# Mutating a minibinder against a Caldilineaceae acetyltransferase

The target was an acetyltransferase from Caldilineaceae.

Target sequence: MARLTTHVLILGGGAHAQTIADVLLQLCDAGQDVIIVGFLDDDPVRHGTCYQGIAVLGPTALAPTIEHDRSIVGIGDNRVRRQIFTTMAAAGLQFTTVRHPSAVLARDVAVGPGCYIGATAVVSIATQIGANVILNGTSCLGHHNVVGDHVHIGPGVTTAGNVTIGEGTQIGIGANILPGRTIGARCAVGAGAVVTHDVADGTTVVGVPARPVRP

Starting binder: SENARRLEAIGRALRRLPKDSPLTRSLLAQYRERRERGDYPARQVRQLAVELKPAQKLARDARRAREAARR

Predicted complex (target, then binder):
């Protein structure tokens, strides 16, 4: 008989990791058969600390040696999150998306592995979300969006239809993206910005309307 | 009870591990808290059980690393 309980390992032990753990605990309370094996974090000060009785077991290098079924990277910083995800995927770890029960995903939405989808997030029809994405609470993605791998979408972000967000991009809290815009890879969109034009790869934009930060 | 027996088995296993690990010390503290309170919630006992395996693994790895460092 196959084991019914999914054993989840959280890579990271800080605030985002604890937020993911809270969602998993809410899912347990609602009857999902999941258990958190523990956290892993490379800061030795965190080793042995606990969140809700769940311990930080040790450094992230332990992940391939710990018996578990699925992992998720609970680190807000895009570069660090991507690096850990990529390293552990190459080591054969399987990733799971953690979705708050209040999130609403429309028809034909695709979500890759290892994502976090926060409370009251909304994803409209036919939007495709890659792997290892953070979609923070209260964010609303329009229809037919394409969100690349390792994107971090801050709380309260709103996109219109037909928006593309390139891999590794960070969208700051409360930003708004007009219809049909393409935001390139590894961009940064400032908090509260209103993106009215396409954003080239590697560009930081801020303001209303959003403008590139001067060199 | 069944959870009490499980908790005591976990406690015995934890006491055999070296105490120089922050994880082992944390698990021992959680074990003592459950025992002192006299309550054995199934979820918390199960949580200690799933964390015991990594604690044992960490202890074995630390032992091997010390042995490898000898001349």
């Amino acid at each position: 008989m196959a084991r019914l309980t999914t054993h989840v390992l959280i890579l990271g032990g800080g605030a985002h990791a604890q937020t993911i753990a809270d969602v998993l605990l809410q899912l347990c309370d609602a009857g999902q058969d999941v258990i958190i094996v523990g956290f892993l974090d490379d800061d030795p000060v965190r080793h042995g600390t606990c969140y809700q009785g769940i311990a930080v077991l040790g450094p992230t290098a332990l992940a391939p040696t710990i018996e578990h079924d699925r992992s998720i990277v609970g680190i807000g910083d895009n570069r660090v999150r991507r690096q850990i995800f990529t390293t552990m995927a190459a080591a054969g770890l399987q990733f799971t998306t953690v979705r708050h029960p209040s999130a609403v995903l429309a028809r034909d939405v695709a979500v890759g592995p290892g994502c976090y989808i926060g409370a009251t997030a909304v994803v409209s029809i036919a939007t495709q979300i890659g792997a290892n994405v953070i979609l923070n609470g209260t964010s609303c993605l329009g229809h037919h969006n394409v969100v690349g791998d390792h994107v971090h979408i801050g709380p309260g972000v709103t996109t219109a239809g037909n928006v593309t967000i390139g891999e590794g991009t960070q969208i700051g809290i409360g930003a708004n993206i007009l219809p049909g815009r393409t935001i390139g890879a590894r961009c940064a969109v400032g908090a509260g910005a209103v993106v009215t034009h396409d954003v080239a790869d590697g560009t930081t934009v801020v303001g209303v309307p959003a403008r590139p930060v001067r060199p | 009870s069944e959870n009490a027996r499980r908790l005591e088995a976990i406690g015995r296993a934890l006491r055999r591990l070296p105490k120089d690990s922050p994880l082992t010390r944390s698990l021992l503290a959680q074990y003592r808290e459950r025992r002192e309170r006299g309550d054995y919630p199934a979820r918390q006992v199960r949580q200690l059980a799933v964390e015991l395996k990594p604690a044992q693994k960490l202890a074995r790895d630390a032992r091997r690393a010390r042995e490898a460092a000898r001349r």

Every structure and binding effect described here was computed, not measured.

## Step 1: Q30→L

Q30, on the binder's helix 2, only grazed the target's C50 and G53. With leucine there, the design ranked about the same, so the starting sequence remained the template (the best design so far). L30 rested against target G53, while binder P22 lost its contact with target H47. The gain and loss may have cancelled out.

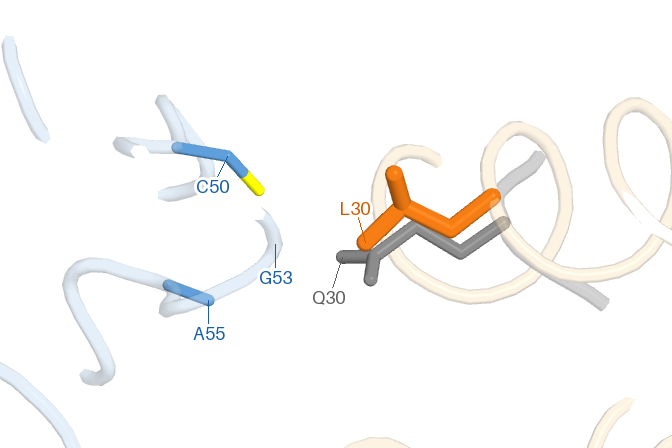
Q30→L, with the old side chain in gray, the new one in orange and target residues C50, G53 and A55 in blue. In every panel, a dashed line is a polar contact in that particular model; the discussion ignores those that don't recur across predictions.

## Step 2: E51→Y + K57→L

On helix 3, binder E51 hydrogen-bonded to the backbone of target A55 and lay against A55 and L57, while binder K57 touched target T65. The pair of mutations was predicted to diminish binding sharply and was dropped. No reliable binding arrangement emerged. A tyrosine ring may have been too bulky so near the target's backbone, but neither mutation was tested alone.

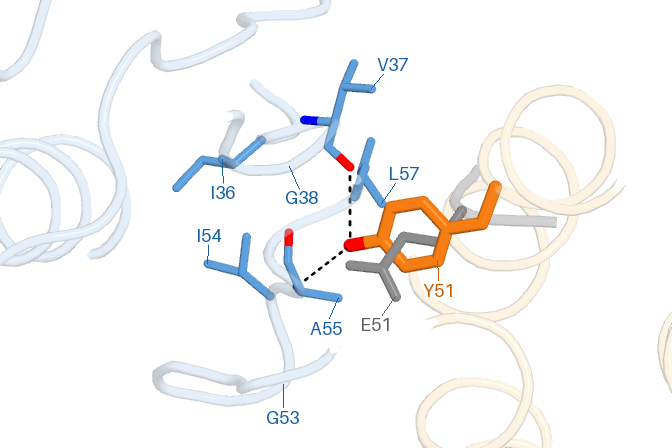
E51→Y, shown with target residues including V37, G53, A55 and L57.

## Step 3: L58→D

Binder L58, further along helix 3, made only a glancing contact with target L57. The aspartate variant ranked far lower and was discarded. It could not be placed on the target with confidence, possibly because a charged carboxylate is costly to strip of water beside hydrophobic residues such as the target's L57, L62 and I66.

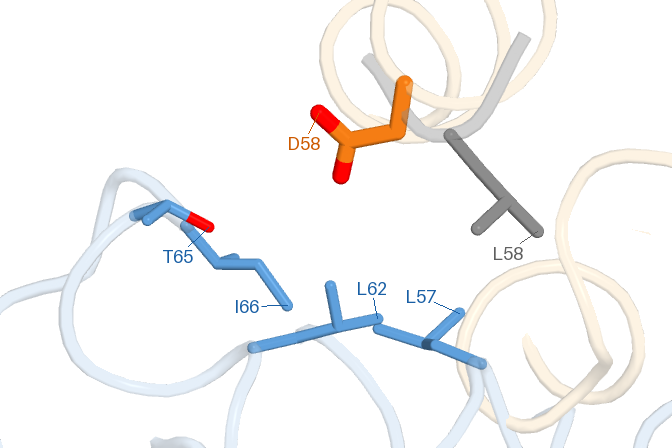
L58→D laid onto the template's pose, with target L57, L62, T65 and I66.

## Step 4: Q44→L + E51→N

Binder Q44 had no consistent partner on the target, whereas E51 held the backbone of target A55 and touched L57. Together, these mutations were predicted to boost binding, and both entered the template.

L44 brushed target Q52 and G53, and N51 hydrogen-bonded to the G53 backbone. Binder R43 gained contact with target L25 and a hydrogen bond to the Q52 backbone, although binder P22 left target H47. A neutral amide may have suited position 51 because, unlike a carboxylate, it can donate hydrogen bonds to backbone carbonyls. Still, the credit could not be divided between the two mutations.

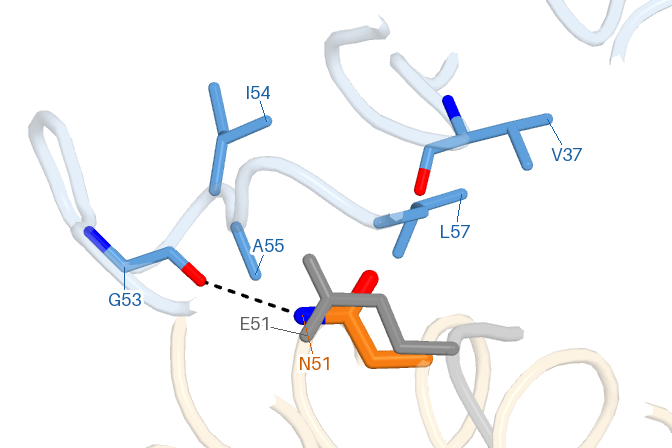
E51→N, with target V37, G53, I54, A55 and L57.

## Step 5: L58→I

In this template, binder L58 sat against target L62. Swapping it for isoleucine gave a design that ranked higher, and the mutation was carried forward. I58 kept the L62 contact, and binder P54 now also reached target I66. Isoleucine is similarly hydrophobic but branches closer to the backbone, which may have let the helix settle better against this patch.

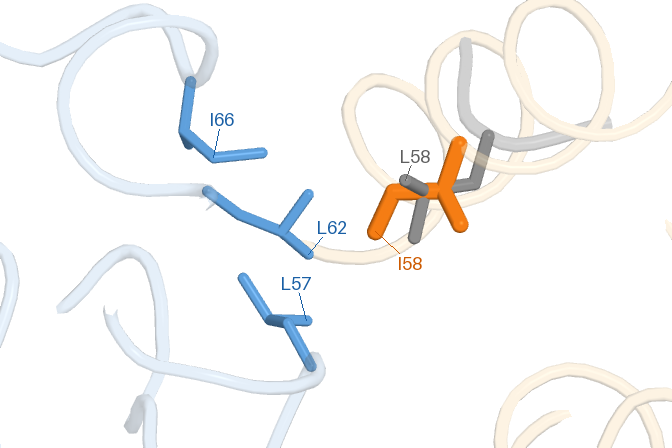
L58→I beside target L57, L62 and I66.

## Step 6: L27→R

L27, on the binder's helix 2, lightly touched target A55. Arginine was predicted to diminish binding greatly, so leucine stayed. The variant yielded no dependable complex. A long, charged side chain probably fitted poorly near the target's nonpolar V37, A55 and L57, though leucine may also have supported the binder's own fold.

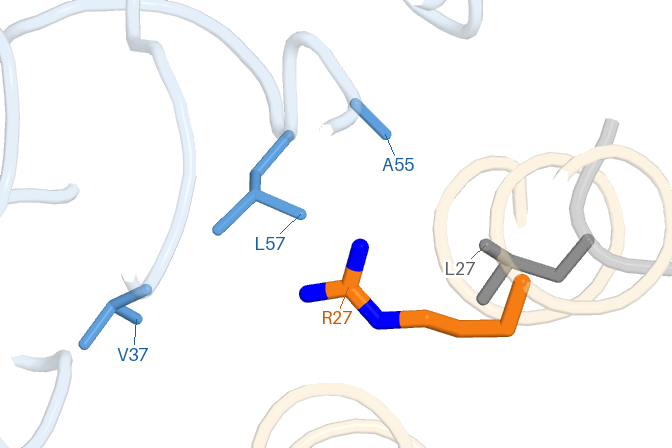
L27→R, with target V37, A55 and L57.

## Step 7: S26→T

Binder S26 lay against target G48 and hydrogen-bonded to its backbone. Threonine ranked far lower and was not kept. T26 preserved both interactions and added contact with target C50, while binder Q30 came away from target G53. The extra methyl group may have nudged helix 2 out of place, but the contacts did not explain so large a drop.

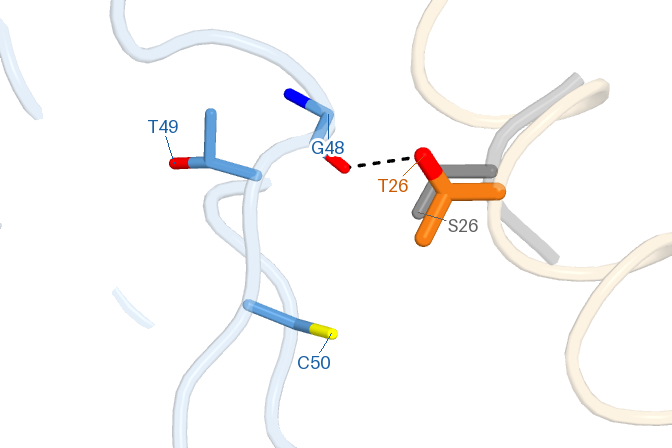
S26→T next to target G48, T49 and C50.

## Step 8: Q47→F

On helix 3, binder Q47 hydrogen-bonded to the backbone of target I36 and leaned on G53 and I54. With phenylalanine, the design ranked far lower, leaving the template unchanged. Its position on the target became uncertain. The ring could not replace the amide's hydrogen bond and may also have been too large for the site.

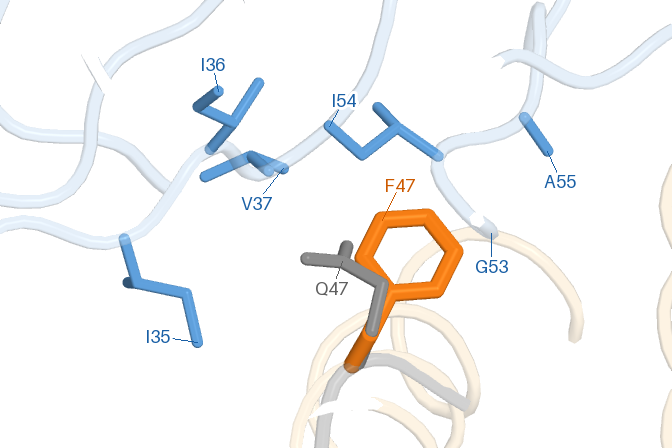
Q47→F superimposed on the template's pose, with target residues including I36, G53 and I54.

## Step 9: K53→R

Binder K53, also on helix 3, formed a salt bridge with target E67. Arginine left predicted binding essentially unchanged, and the template kept lysine. R53 made the same salt bridge, suggesting that either positive side chain could serve.

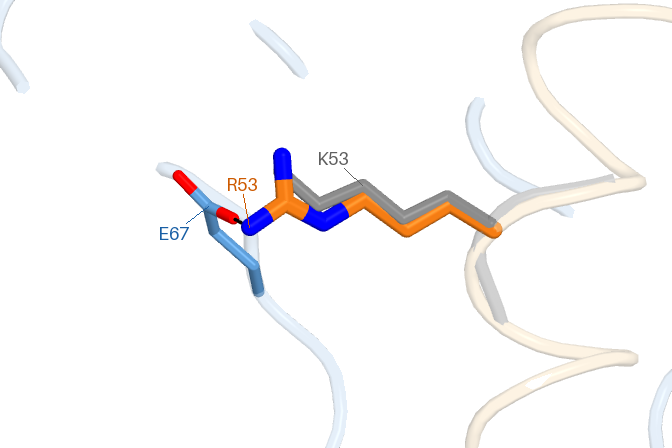
K53→R with target E67.

## Step 10: L23→E

From helix 2, binder L23 made a hydrophobic contact with target L57. The mutation was predicted to diminish binding severely and was rejected. No convincing bound structure was found. The likely cause was the exchange of leucine-against-leucine packing for a charge that prefers to stay in water.

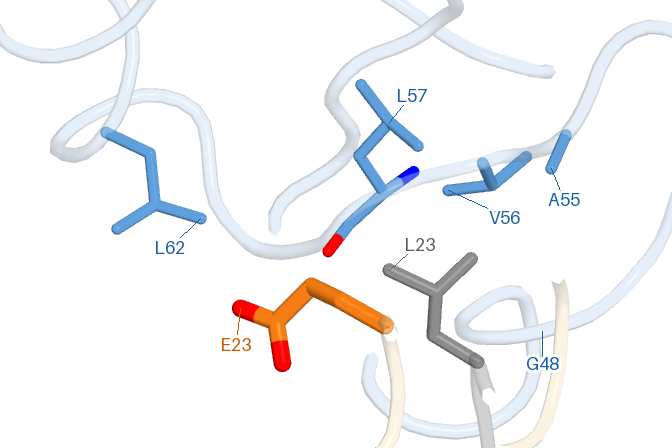
L23→E, with target G48, A55, V56, L57 and L62.

## Step 11: R43→M + I58→V

Binder R43 rested on target L25 and hydrogen-bonded to both the backbone and side chain of Q52. Further along helix 3, binder I58 touched target L62. The double mutant ranked far lower, and neither change was kept. It had no trustworthy placement on the target. Methionine lacks arginine's hydrogen-bond donors, and valine offers less hydrophobic surface than isoleucine, so either or both could have been responsible.

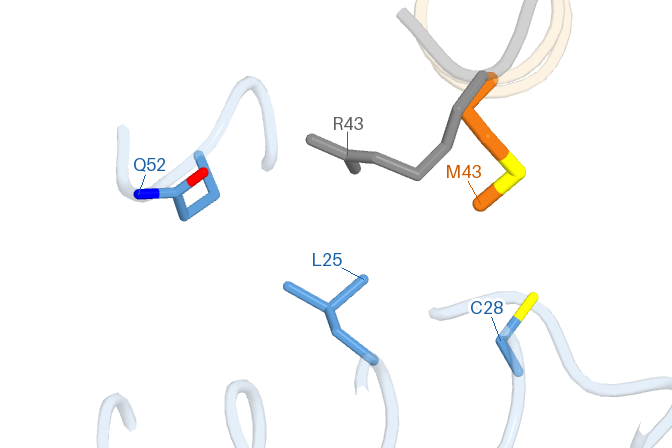
R43→M, with target L25, C28 and Q52.

## Step 12: P54→V

Binder P54 sat within helix 3, against target L57 and I66. Valine was predicted to boost binding and joined the template. V54 touched the same two residues. Meanwhile, binder P22 regained target H47, and binder N51 moved its hydrogen bond from the backbone of target G53 to that of V37. Proline lacks the backbone NH that a regular helix uses, so valine may have relaxed the helix while keeping the contact nonpolar.

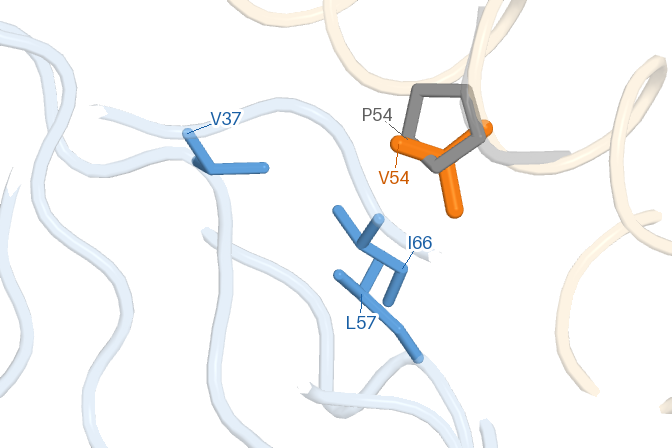
P54→V beside target V37, L57 and I66.

## Step 13: R43→Q

Binder R43 still lay on target L25 and bonded to the Q52 backbone. The glutamine variant ranked lower, so arginine was retained. Q43 only skimmed target C28, V34 and I35, and binder Q47 lost its contact with target I54. Glutamine can donate hydrogen bonds, but it probably lacked the reach to engage L25 and Q52 as arginine had.

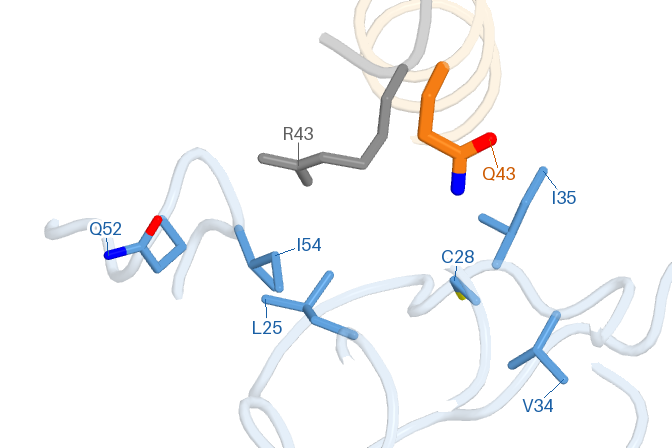
R43→Q, with target L25, C28, V34, I35, Q52 and I54.

## Step 14: Q47→D

In the template, binder Q47 bonded to the backbone of target I36 and touched I54. Aspartate was predicted to diminish binding by a wide margin and was set aside. The complex could not be modelled with confidence. Since a large aromatic and a short acid both fared badly, this site seemed to need glutamine's length and hydrogen-bond donor.

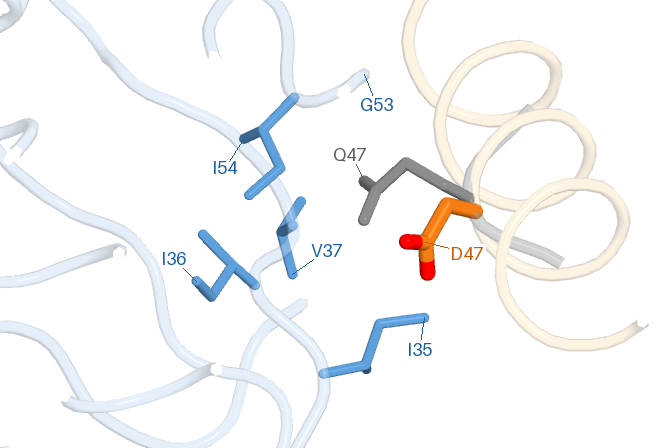
Q47→D laid onto the template's pose, with target I35, I36, V37, G53 and I54.

## Step 15: N51→Q

Binder N51 hydrogen-bonded to the backbone of target V37. Glutamine, longer by a methylene group, ranked higher and was adopted. Q51 bonded instead to the backbones of target G53 and A55 and lay against L57. The extra length probably let it combine the reach of the original glutamate with an amide's ability to both donate and accept hydrogen bonds.

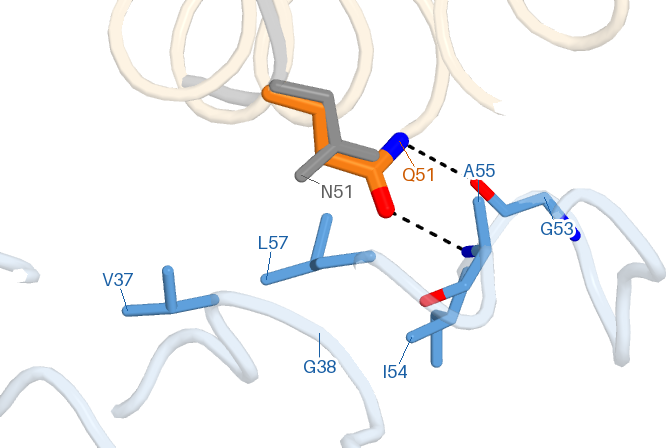
N51→Q, with target residues including V37, G53, A55 and L57.

## The design with Q44→L + E51→Q + P54→V + L58→I

The design from step 15 was the best overall. It ranked far higher than the starting binder, and its interface was predicted with confidence. All four retained mutations lay on helix 3.

Final binder: SENARRLEAIGRALRRLPKDSPLTRSLLAQYRERRERGDYPARLVRQLAVQLKVAQKIARDARRAREAARR

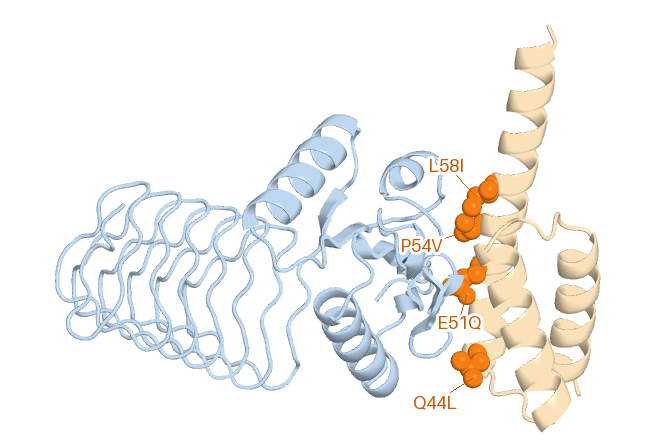
The whole final complex, with the target in pale blue, the binder in pale orange and the side chains that differ from the start as orange spheres.

## What the predictions favored against this target

The predictions favored hydrophobic side chains facing the target's nonpolar surface. Binder L23 and V54 covered target L57, with V54 also reaching I66, and binder I58 met target L62. Binder V50, never varied, lay on target I35 and V37. Valine was preferred to proline at 54, and isoleucine to leucine at 58.

They also favored polar side chains of suitable length to hydrogen-bond with the target's backbone: a small serine at binder position 26 for target G48, a long arginine at 43 for Q52, and glutamines at 47 for I36 and at 51 for G53 and A55. Binder R46 engaged target T5, D33 and I35, and binder P22 touched target H47, but neither was mutated. On the binder, position 30 tolerated leucine and 53 tolerated arginine, while the contribution of L44 was never isolated.

The binder changes to avoid were charges near the hydrophobic patch (glutamate at 23, arginine at 27, aspartate at 58), threonine at 26, and replacements that gave up the backbone bonds of R43 or Q47. Tyrosine at 51, leucine at 57, methionine at 43 and valine at 58 appeared only in pairs that ranked far lower, so their individual effects remained uncertain.